The binder covers an exposed β-strand edge on a bacterial clan AA aspartic protease, together with a largely hydrophobic patch of the adjoining sheet, some nearby loops and the end of a helix. It is an 83-residue minibinder that lays its first strand along that edge and its first helix over the patch.

The target sequence is: MINGIFIGNVPWIEVVIGWEQFVQKPLTILDAGFSGDLQITPKIAKELGLKSTNIVRVQIANGQIINVPVALAIVSMEGVKNYIQVLISESAPLLGISFLTKFSYKALVDCKNRKIQLTAIR

The starting binder sequence is: GRTLTLNKLVKVGGETINVTVSQRLTDEDISSDTKIDWELFEKFEKKVDKLMERAERGELTAEEVRKKIFEAFMEFLDEFLSQ

This is the structural model for those sequences.
Amino acid sequence: MINGIFIGNVPWIEVVIGWEQFVQKPLTILDAGFSGDLQITPKIAKELGLKSTNIVRVQIANGQIINVPVALAIVSMEGVKNYIQVLISESAPLLGISFLTKFSYKALVDCKNRKIQLTAIR
Amino acid sequence: GRTLTLNKLVKVGGETINVTVSQRLTDEDISSDTKIDWELFEKFEKKVDKLMERAERGELTAEEVRKKIFEAFMEFLDEFLSQ
């Protein structure tokens, strides 16, 4: 089970990302509106030594379409490892719905009690 | 050089705190043949999980848990960099 925190009104979850010789464990925003796996900043991608393998087109909030680099990384959650495609963007790090699906997580977001949990479903 | 940063969310006394450990690694610290040792990293993570369990039981204060996680992180780095 993974516990997150609210910082202000934003729910944050820790994620373990590795590539080759490096590991990073950033905090990411749990974002039910993000359908992908994971988004990280260019700084985190640089610290991991990630190499962009693709570019995808993403529509941002102002309706503008931008090109976003995508790289392959290893994500480990409670010892379960998957290869994950990560979007590299200056926006805050995001944890999306596809991530929860791939790791078989149920997400609890209790706003009144300020409780955030990911629980593996077997 | 690169900076290794790990965040750990820890429940102490019913509150969740973020413990951040960070270390700058120079290019000399890391050889081109070095790979992340996932078994070593998981060993470190298990040690931290046990510290969290103690903190949840009230055996450790927030300050004590931060210090012990930092010590575990430095042990991990020493082993990782000596490979």
């Amino acid at each position: 089970m993974i516990n997150g925190i609210f910082i202000g009104n934003v729910p944050w979850i820790e994620v373990v990302i590795g590539w080759e010789q490096f590991v990073q464990k950033p905090l990411t925003i749990l974002d039910a509106g993000f359908s992908g796996d994971l988004q990280i900043t260019p700084k985190i991608a640089k610290e991991l030594g990630l190499k962009s393998t693709n570019i995808v087109r993403v529509q941002i909030a102002n309706g503008q379409i931008i090109n976003v680099p995508v790289a392959l990384a290893i994500v480990s959650m409670e010892g379960v490892k998957n290869y994950i495609q990560v979007l590299i963007s200056e926006s805050a790090p995001l944890l999306g719905i596809s991530f929860l699906t791939k790791f078989s997580y149920k997400a609890l977001v209790d706003c009144k009690n300020r409780k955030i949990q990911l629980t593996a479903i077997r | 050089g690169r900076t290794l940063t790990l965040n750990k969310l820890v429940k102490v006394g019913g509150e969740t705190i973020n413990v951040t450990v960070s270390q700058r690694l120079t290019d000399e610290d890391i050889s081109s043949d070095t790979k992340i040792d996932w078994e070593l990293f998981e060993k470190f993570e298990k040690k931290v999980d046990k510290l969290m369990e103690r903190a949840e039981r009230g055996e450790l204060t927030a300050e004590e848990v931060r210090k012990k996680i930092f010590e575990a992180f430095m042990e991990f780095l020493d082993e990782f960099l000596s490979q």

All the structures and binding effects that follow come from computation, and only experiments could confirm them. Each mutant is made from the best design so far, called the parent, and is compared with it.

What does W38M do to the binder's first helix, where W38 rests against target V16, G18, I74, S76 and K81? The mutant scores far below the parent, and the calculation finds no reliable placement for it. Methionine is hydrophobic too, but its slender chain probably cannot cover the surface that the broad indole ring spans. W38 stays.

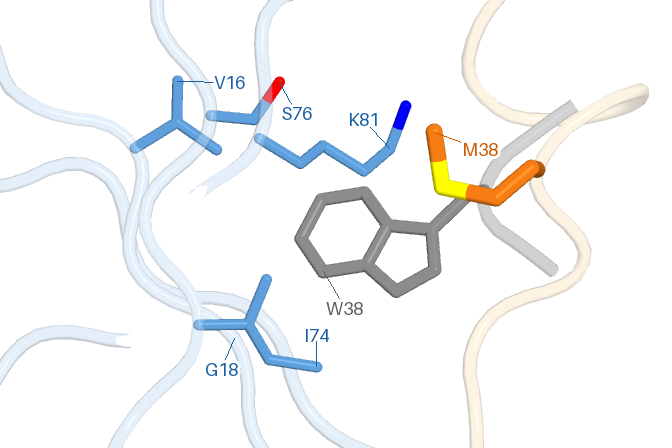
W38M laid onto the parent's pose, with the old side chain in gray, the new one in orange and target V16, G18, I74, S76 and K81 in blue. Each close-up shows one of several predicted models, with close polar atoms joined by dashes; some don't hold up in repeat predictions, and the text doesn't count them.

On the binder's first strand, K8 forms a salt bridge with target E14 while lying close to target K25. How does K8Y fare? Predicted binding is much stronger, and this mutant becomes the parent. Y8 lies against target K25, and binder L9 gains a contact with target E14. Trading repulsion between two lysines for packing by an aromatic ring seems to outweigh the lost salt bridge.

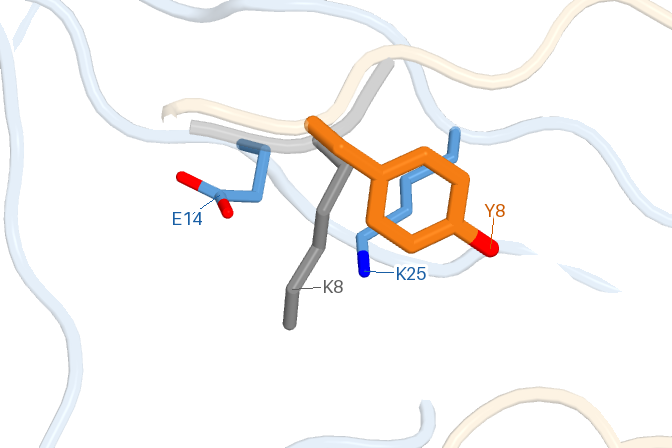
K8Y beside target E14 and K25.

Its neighbor, binder N7, pairs backbone to backbone with target K25, makes a further hydrogen bond to that residue's backbone and touches target L27. What follows from N7E? The modelled interface deteriorates sharply, leaving no dependable bound arrangement, so the edit is dropped. Asparagine's amide can donate a hydrogen bond, whereas the longer, charged glutamate cannot, which may matter at a strand edge.

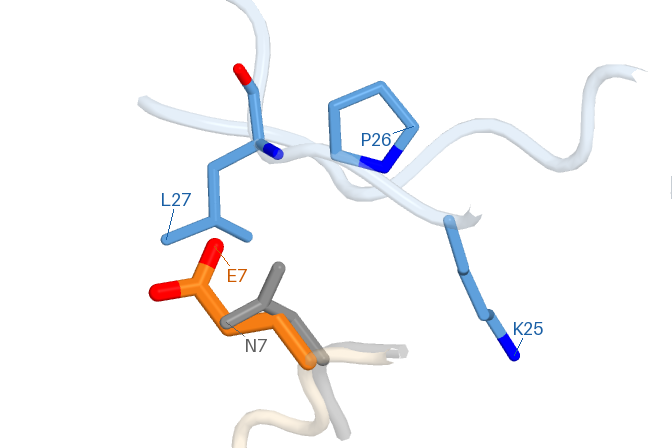
N7E overlaid on the parent's pose, near target K25, P26 and L27.

And if N7V puts valine in place of that same asparagine beside target K25 and L27? This mutant is also strongly disfavored by the calculation, which cannot settle how it would sit. Valine is uncharged and suits strands, so the likeliest common cause is the loss of asparagine's side-chain hydrogen bond. N7 is kept.

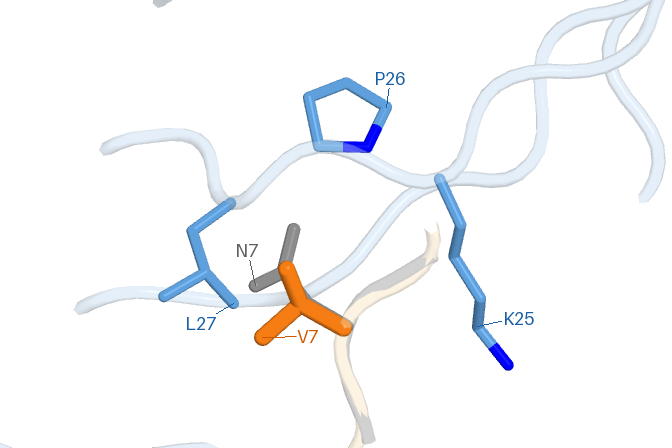
N7V overlaid on the parent's pose, with target K25, P26 and L27.

Binder K11 touches target N3, and binder E45 forms a salt bridge with target K25. Where does K11L/E45K land? It scores far below the parent, with no trustworthy model of the complex, and neither edit is retained. A lysine at binder position 45 could repel target K25, but the two edits come together and the loss cannot be assigned to either.

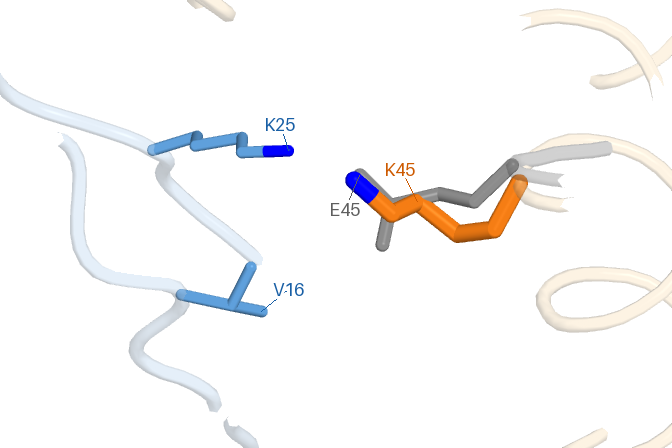
E45K from the double mutant, laid onto the parent's pose near target V16 and K25.

What about E42S, at the helix position where binder E42 forms a salt bridge with target K81? Predicted binding is essentially unchanged, and the parent stands. S42 makes no lasting contact with the target, so the bridge appears dispensable, perhaps because a surface ion pair gains little over the same charges surrounded by water.

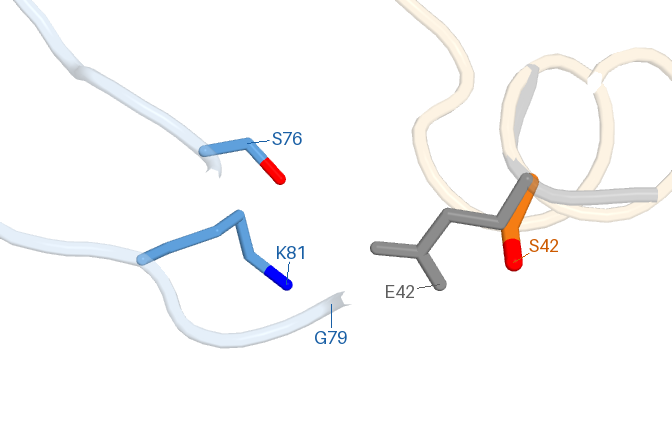
E42S with target S76, G79 and K81.

How does the design respond to E45Q, which neutralizes the binder's salt-bridge partner for target K25? The mutant scores level with the parent and is not taken forward. Q45 only grazes K25, while binder E42 exchanges its bridge to target K81 for a hydrogen bond to target S76. A negative charge at position 45 thus seems optional, although removing a charge is a milder change than reversing it.

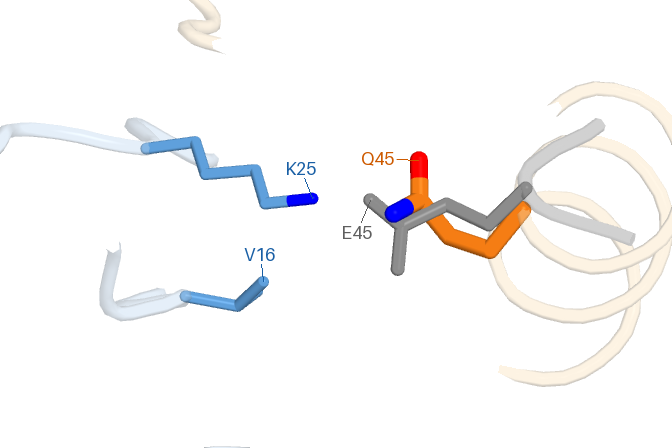
E45Q near target V16 and K25.

Binder T5 makes backbone hydrogen bonds with target Q24 and K25, and binder N7 engages target K25 and L27. What comes of T5G/N7T? Predicted binding is weaker, so both edits are set aside. The backbone pairing and the L27 contact survive, but T7 lacks asparagine's extra bond to K25, and binder R2 loses a hydrogen bond to the backbone of target E47. This fits the other results at position 7, though glycine's flexibility may also loosen the strand.

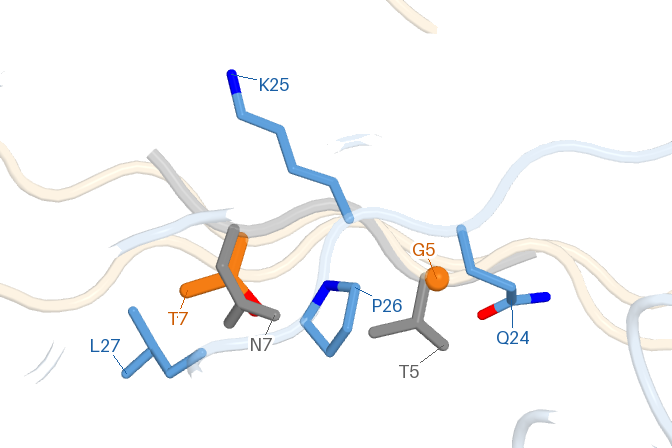
T5G/N7T along target Q24, K25, P26 and L27.

Between those positions, binder L6 leans on target Q24 and K25. What is the effect of L6E? The modelled interface deteriorates greatly, and the parent keeps its leucine. E6 still touches K25 and even hydrogen-bonds to its backbone, but binder L9 loses contact with target E14 and binder W38 with target V16. A carboxylate is probably costly to bury here and may disturb the surrounding packing.

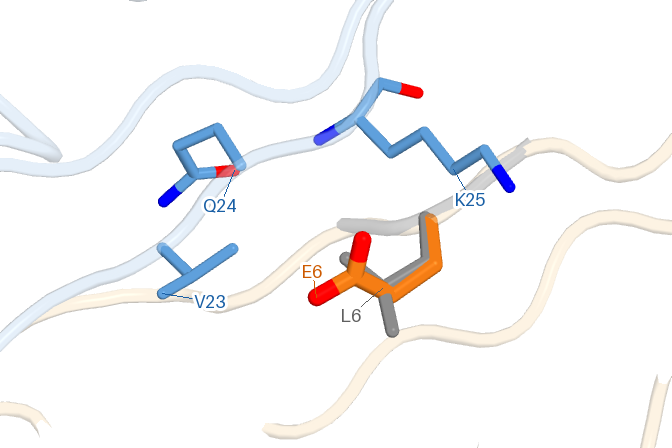
L6E facing target V23, Q24 and K25.

Near the binder's N-terminus, R2 lies against target F22 and E47 and hydrogen-bonds to the E47 backbone. How does the charge reversal R2E compare? It scores below the parent and is discarded. E2 keeps both packing contacts but loses the hydrogen bond. It also brings a negative charge near the acidic E47, a plausible further cost.

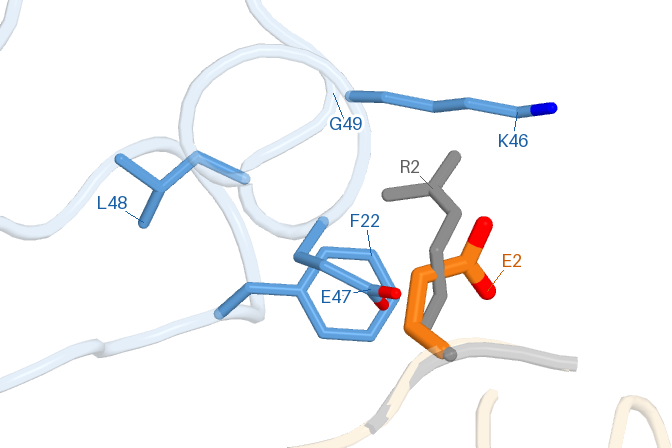
R2E with target F22 and the stretch from K46 to G49.

What if R2Y instead offers a ring where arginine meets target F22 and E47? Predicted binding is far weaker, no convincing docked position emerges, and R2 remains. Without contacts to inspect the reason is uncertain, but a rigid ring may fit poorly where a flexible polar chain can reach the end of the target's helix.

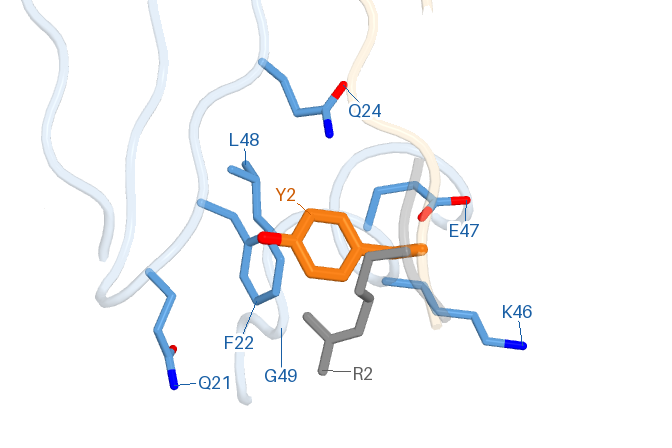
R2Y superimposed on the parent's pose, near target F22, Q24, K46 and E47.

In the parent, binder L4 touches target F22, and binder L6 touches target Q24 and K25. What does L4M/L6M bring? The modelled interface improves, making this the new parent. Both methionines keep those contacts and also reach target V23, although binder R2 loses its bond to the target E47 backbone. Longer, more flexible hydrophobic chains may follow this surface more closely, but the gain belongs to the pair.

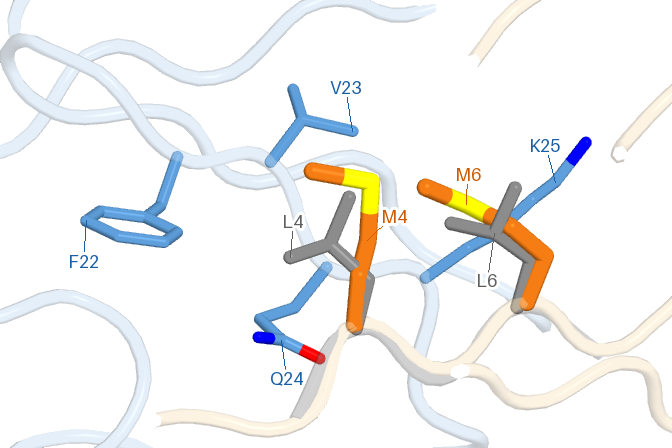
L4M/L6M along target F22, V23, Q24 and K25.

Back in the binder's helix, what happens when E42P replaces the glutamate that pairs with target K81? The calculation strongly disfavors it, and E42 is retained. P42 has no persistent target contact, and binder W38 loses a contact with target V23. Since serine gives up the same bridge without penalty, the likely cause is proline itself, which lacks a backbone NH and may distort the helix one turn from W38.

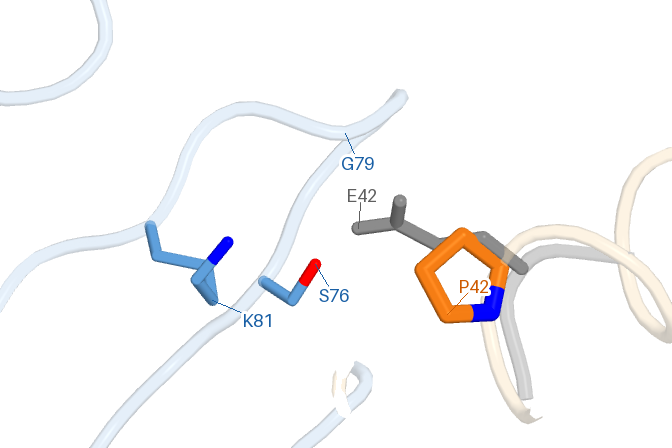
E42P near target S76, G79 and K81.

Binder R2 now rests on target F22 and E47, and binder M4 on target F22 and V23. How does R2K/M4V do? It scores about even with the parent, which stays in place. K2 keeps arginine's packing and hydrogen-bonds to the backbone of target K46. V4 touches V23 but not F22, and binder I36 loses its contact with V23. Both edits may be tolerated, or a gain from one may offset a loss from the other.

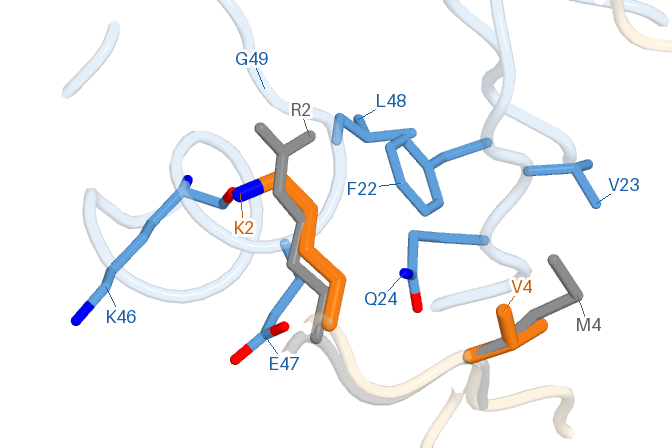
R2K/M4V with target F22, V23, K46 and E47.

In a binder loop, K35 just brushes target E20 and Q21. What does reversing its charge with K35E do? Predicted binding holds steady, and the edit is not adopted. E35 skims the same residues just as lightly, which suggests that this side chain mostly faces water, where its charge matters little.

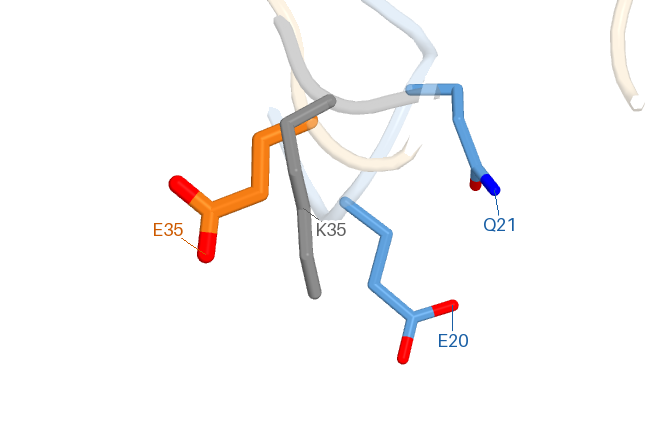
K35E beside target E20 and Q21.

Binder M52, farther along the first helix, has no regular contact with the target. What should we expect of M52R? The mutant is favored by the calculation and becomes the parent. R52 forms a salt bridge with target E14, and binder L25 gains a contact with target F22. The arginine also comes near the positive target K25, as the original binder K8 does. Here the trade seems worthwhile, perhaps because it adds a bridge from a previously unengaged position while Y8 still packs against K25.

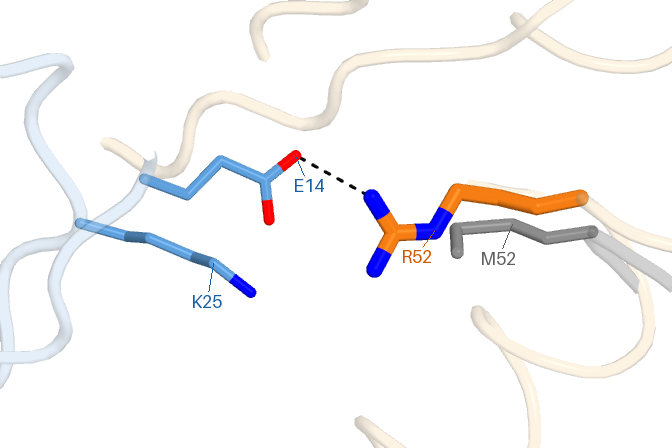
M52R with target E14 and K25.

Binder F41 sits on target V16 and V23, while binder R2 still meets target F22 and E47. Where does R2N/F41L fall? The modelled interface is about as good as before, so the parent is unchanged. N2 touches F22 and hydrogen-bonds to the backbones of target K46 and E47, while L41 keeps only V23. Other contacts shift both ways: binder T34 gains target Q21, for instance, and binder T5 loses its bond to target Q24. New hydrogen bonds may balance lost packing, but neither edit is tested alone.

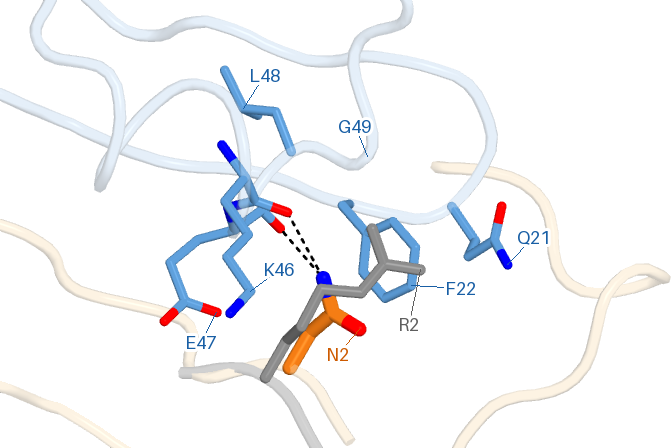
R2N from the double mutant, near target F22, K46 and E47.

Binder M6 lies across target V23, Q24 and K25. What happens when M6L restores leucine? The mutant scores on a par with the parent, and M6 is kept. L6 touches the same residues, although binder M4 loses target F22. Either hydrophobic chain seems to serve at position 6. This hints that position 4 contributes to the earlier gain from L4M/L6M, but the parent now carries R52, and the even result for R2K/M4V leaves the matter open.

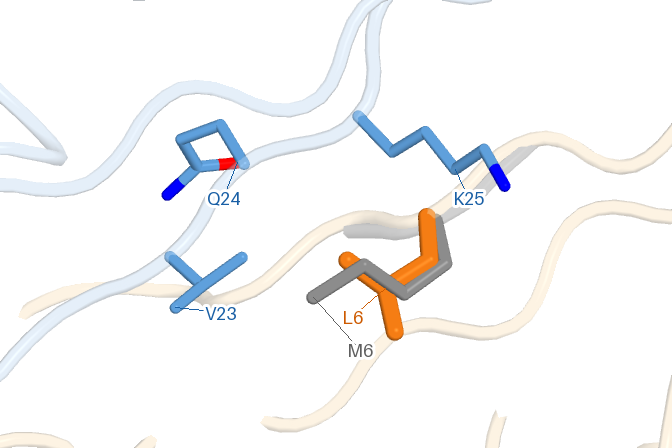
M6L facing target V23, Q24 and K25.

The best design overall carries L4M/L6M/K8Y/M52R, and its predicted binding is far stronger than that of the start, with a confidently modelled interface. Its sequence is: GRTMTMNYLVKVGGETINVTVSQRLTDEDISSDTKIDWELFEKFEKKVDKLRERAERGELTAEEVRKKIFEAFMEFLDEFLSQ

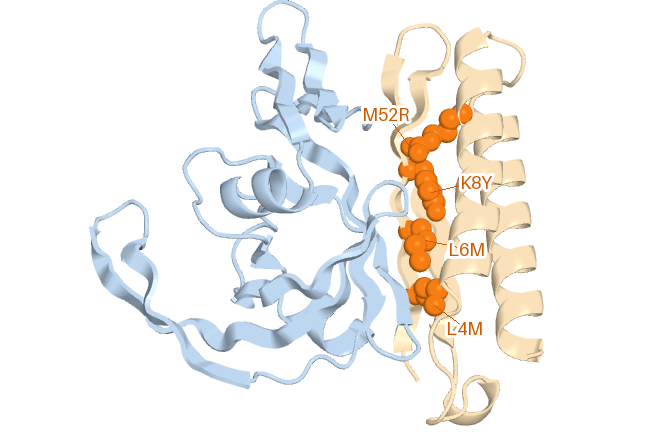
The final complex, with the target in pale blue, the binder in pale orange and the side chains that differ from the start as orange spheres.

What, then, does this target want from a binder? The predictions favor a strand paired with the backbone of target K25 through binder positions 5 and 7, with asparagine at 7 adding its own hydrogen bond. They favor hydrophobic chains at binder positions 4 and 6 over the target stretch from F22 to K25, and tyrosine rather than lysine at 8. Position 2 appears to suit a polar hydrogen-bond donor near target E47: arginine, or lysine or asparagine as seen in double mutants. In the helix, the preference is for tryptophan at 38 on the patch around target V16 and I74, and arginine at 52 reaching target E14.

The charges at binder positions 35, 42 and 45 each look dispensable. The calculations argue against replacing W38 with a slimmer chain, giving up N7, placing glutamate at 2 or 6 or tyrosine at 2, and putting proline in the helix at 42. Lysine at 45, facing target K25, is also suspect, though that evidence comes only from a double mutant.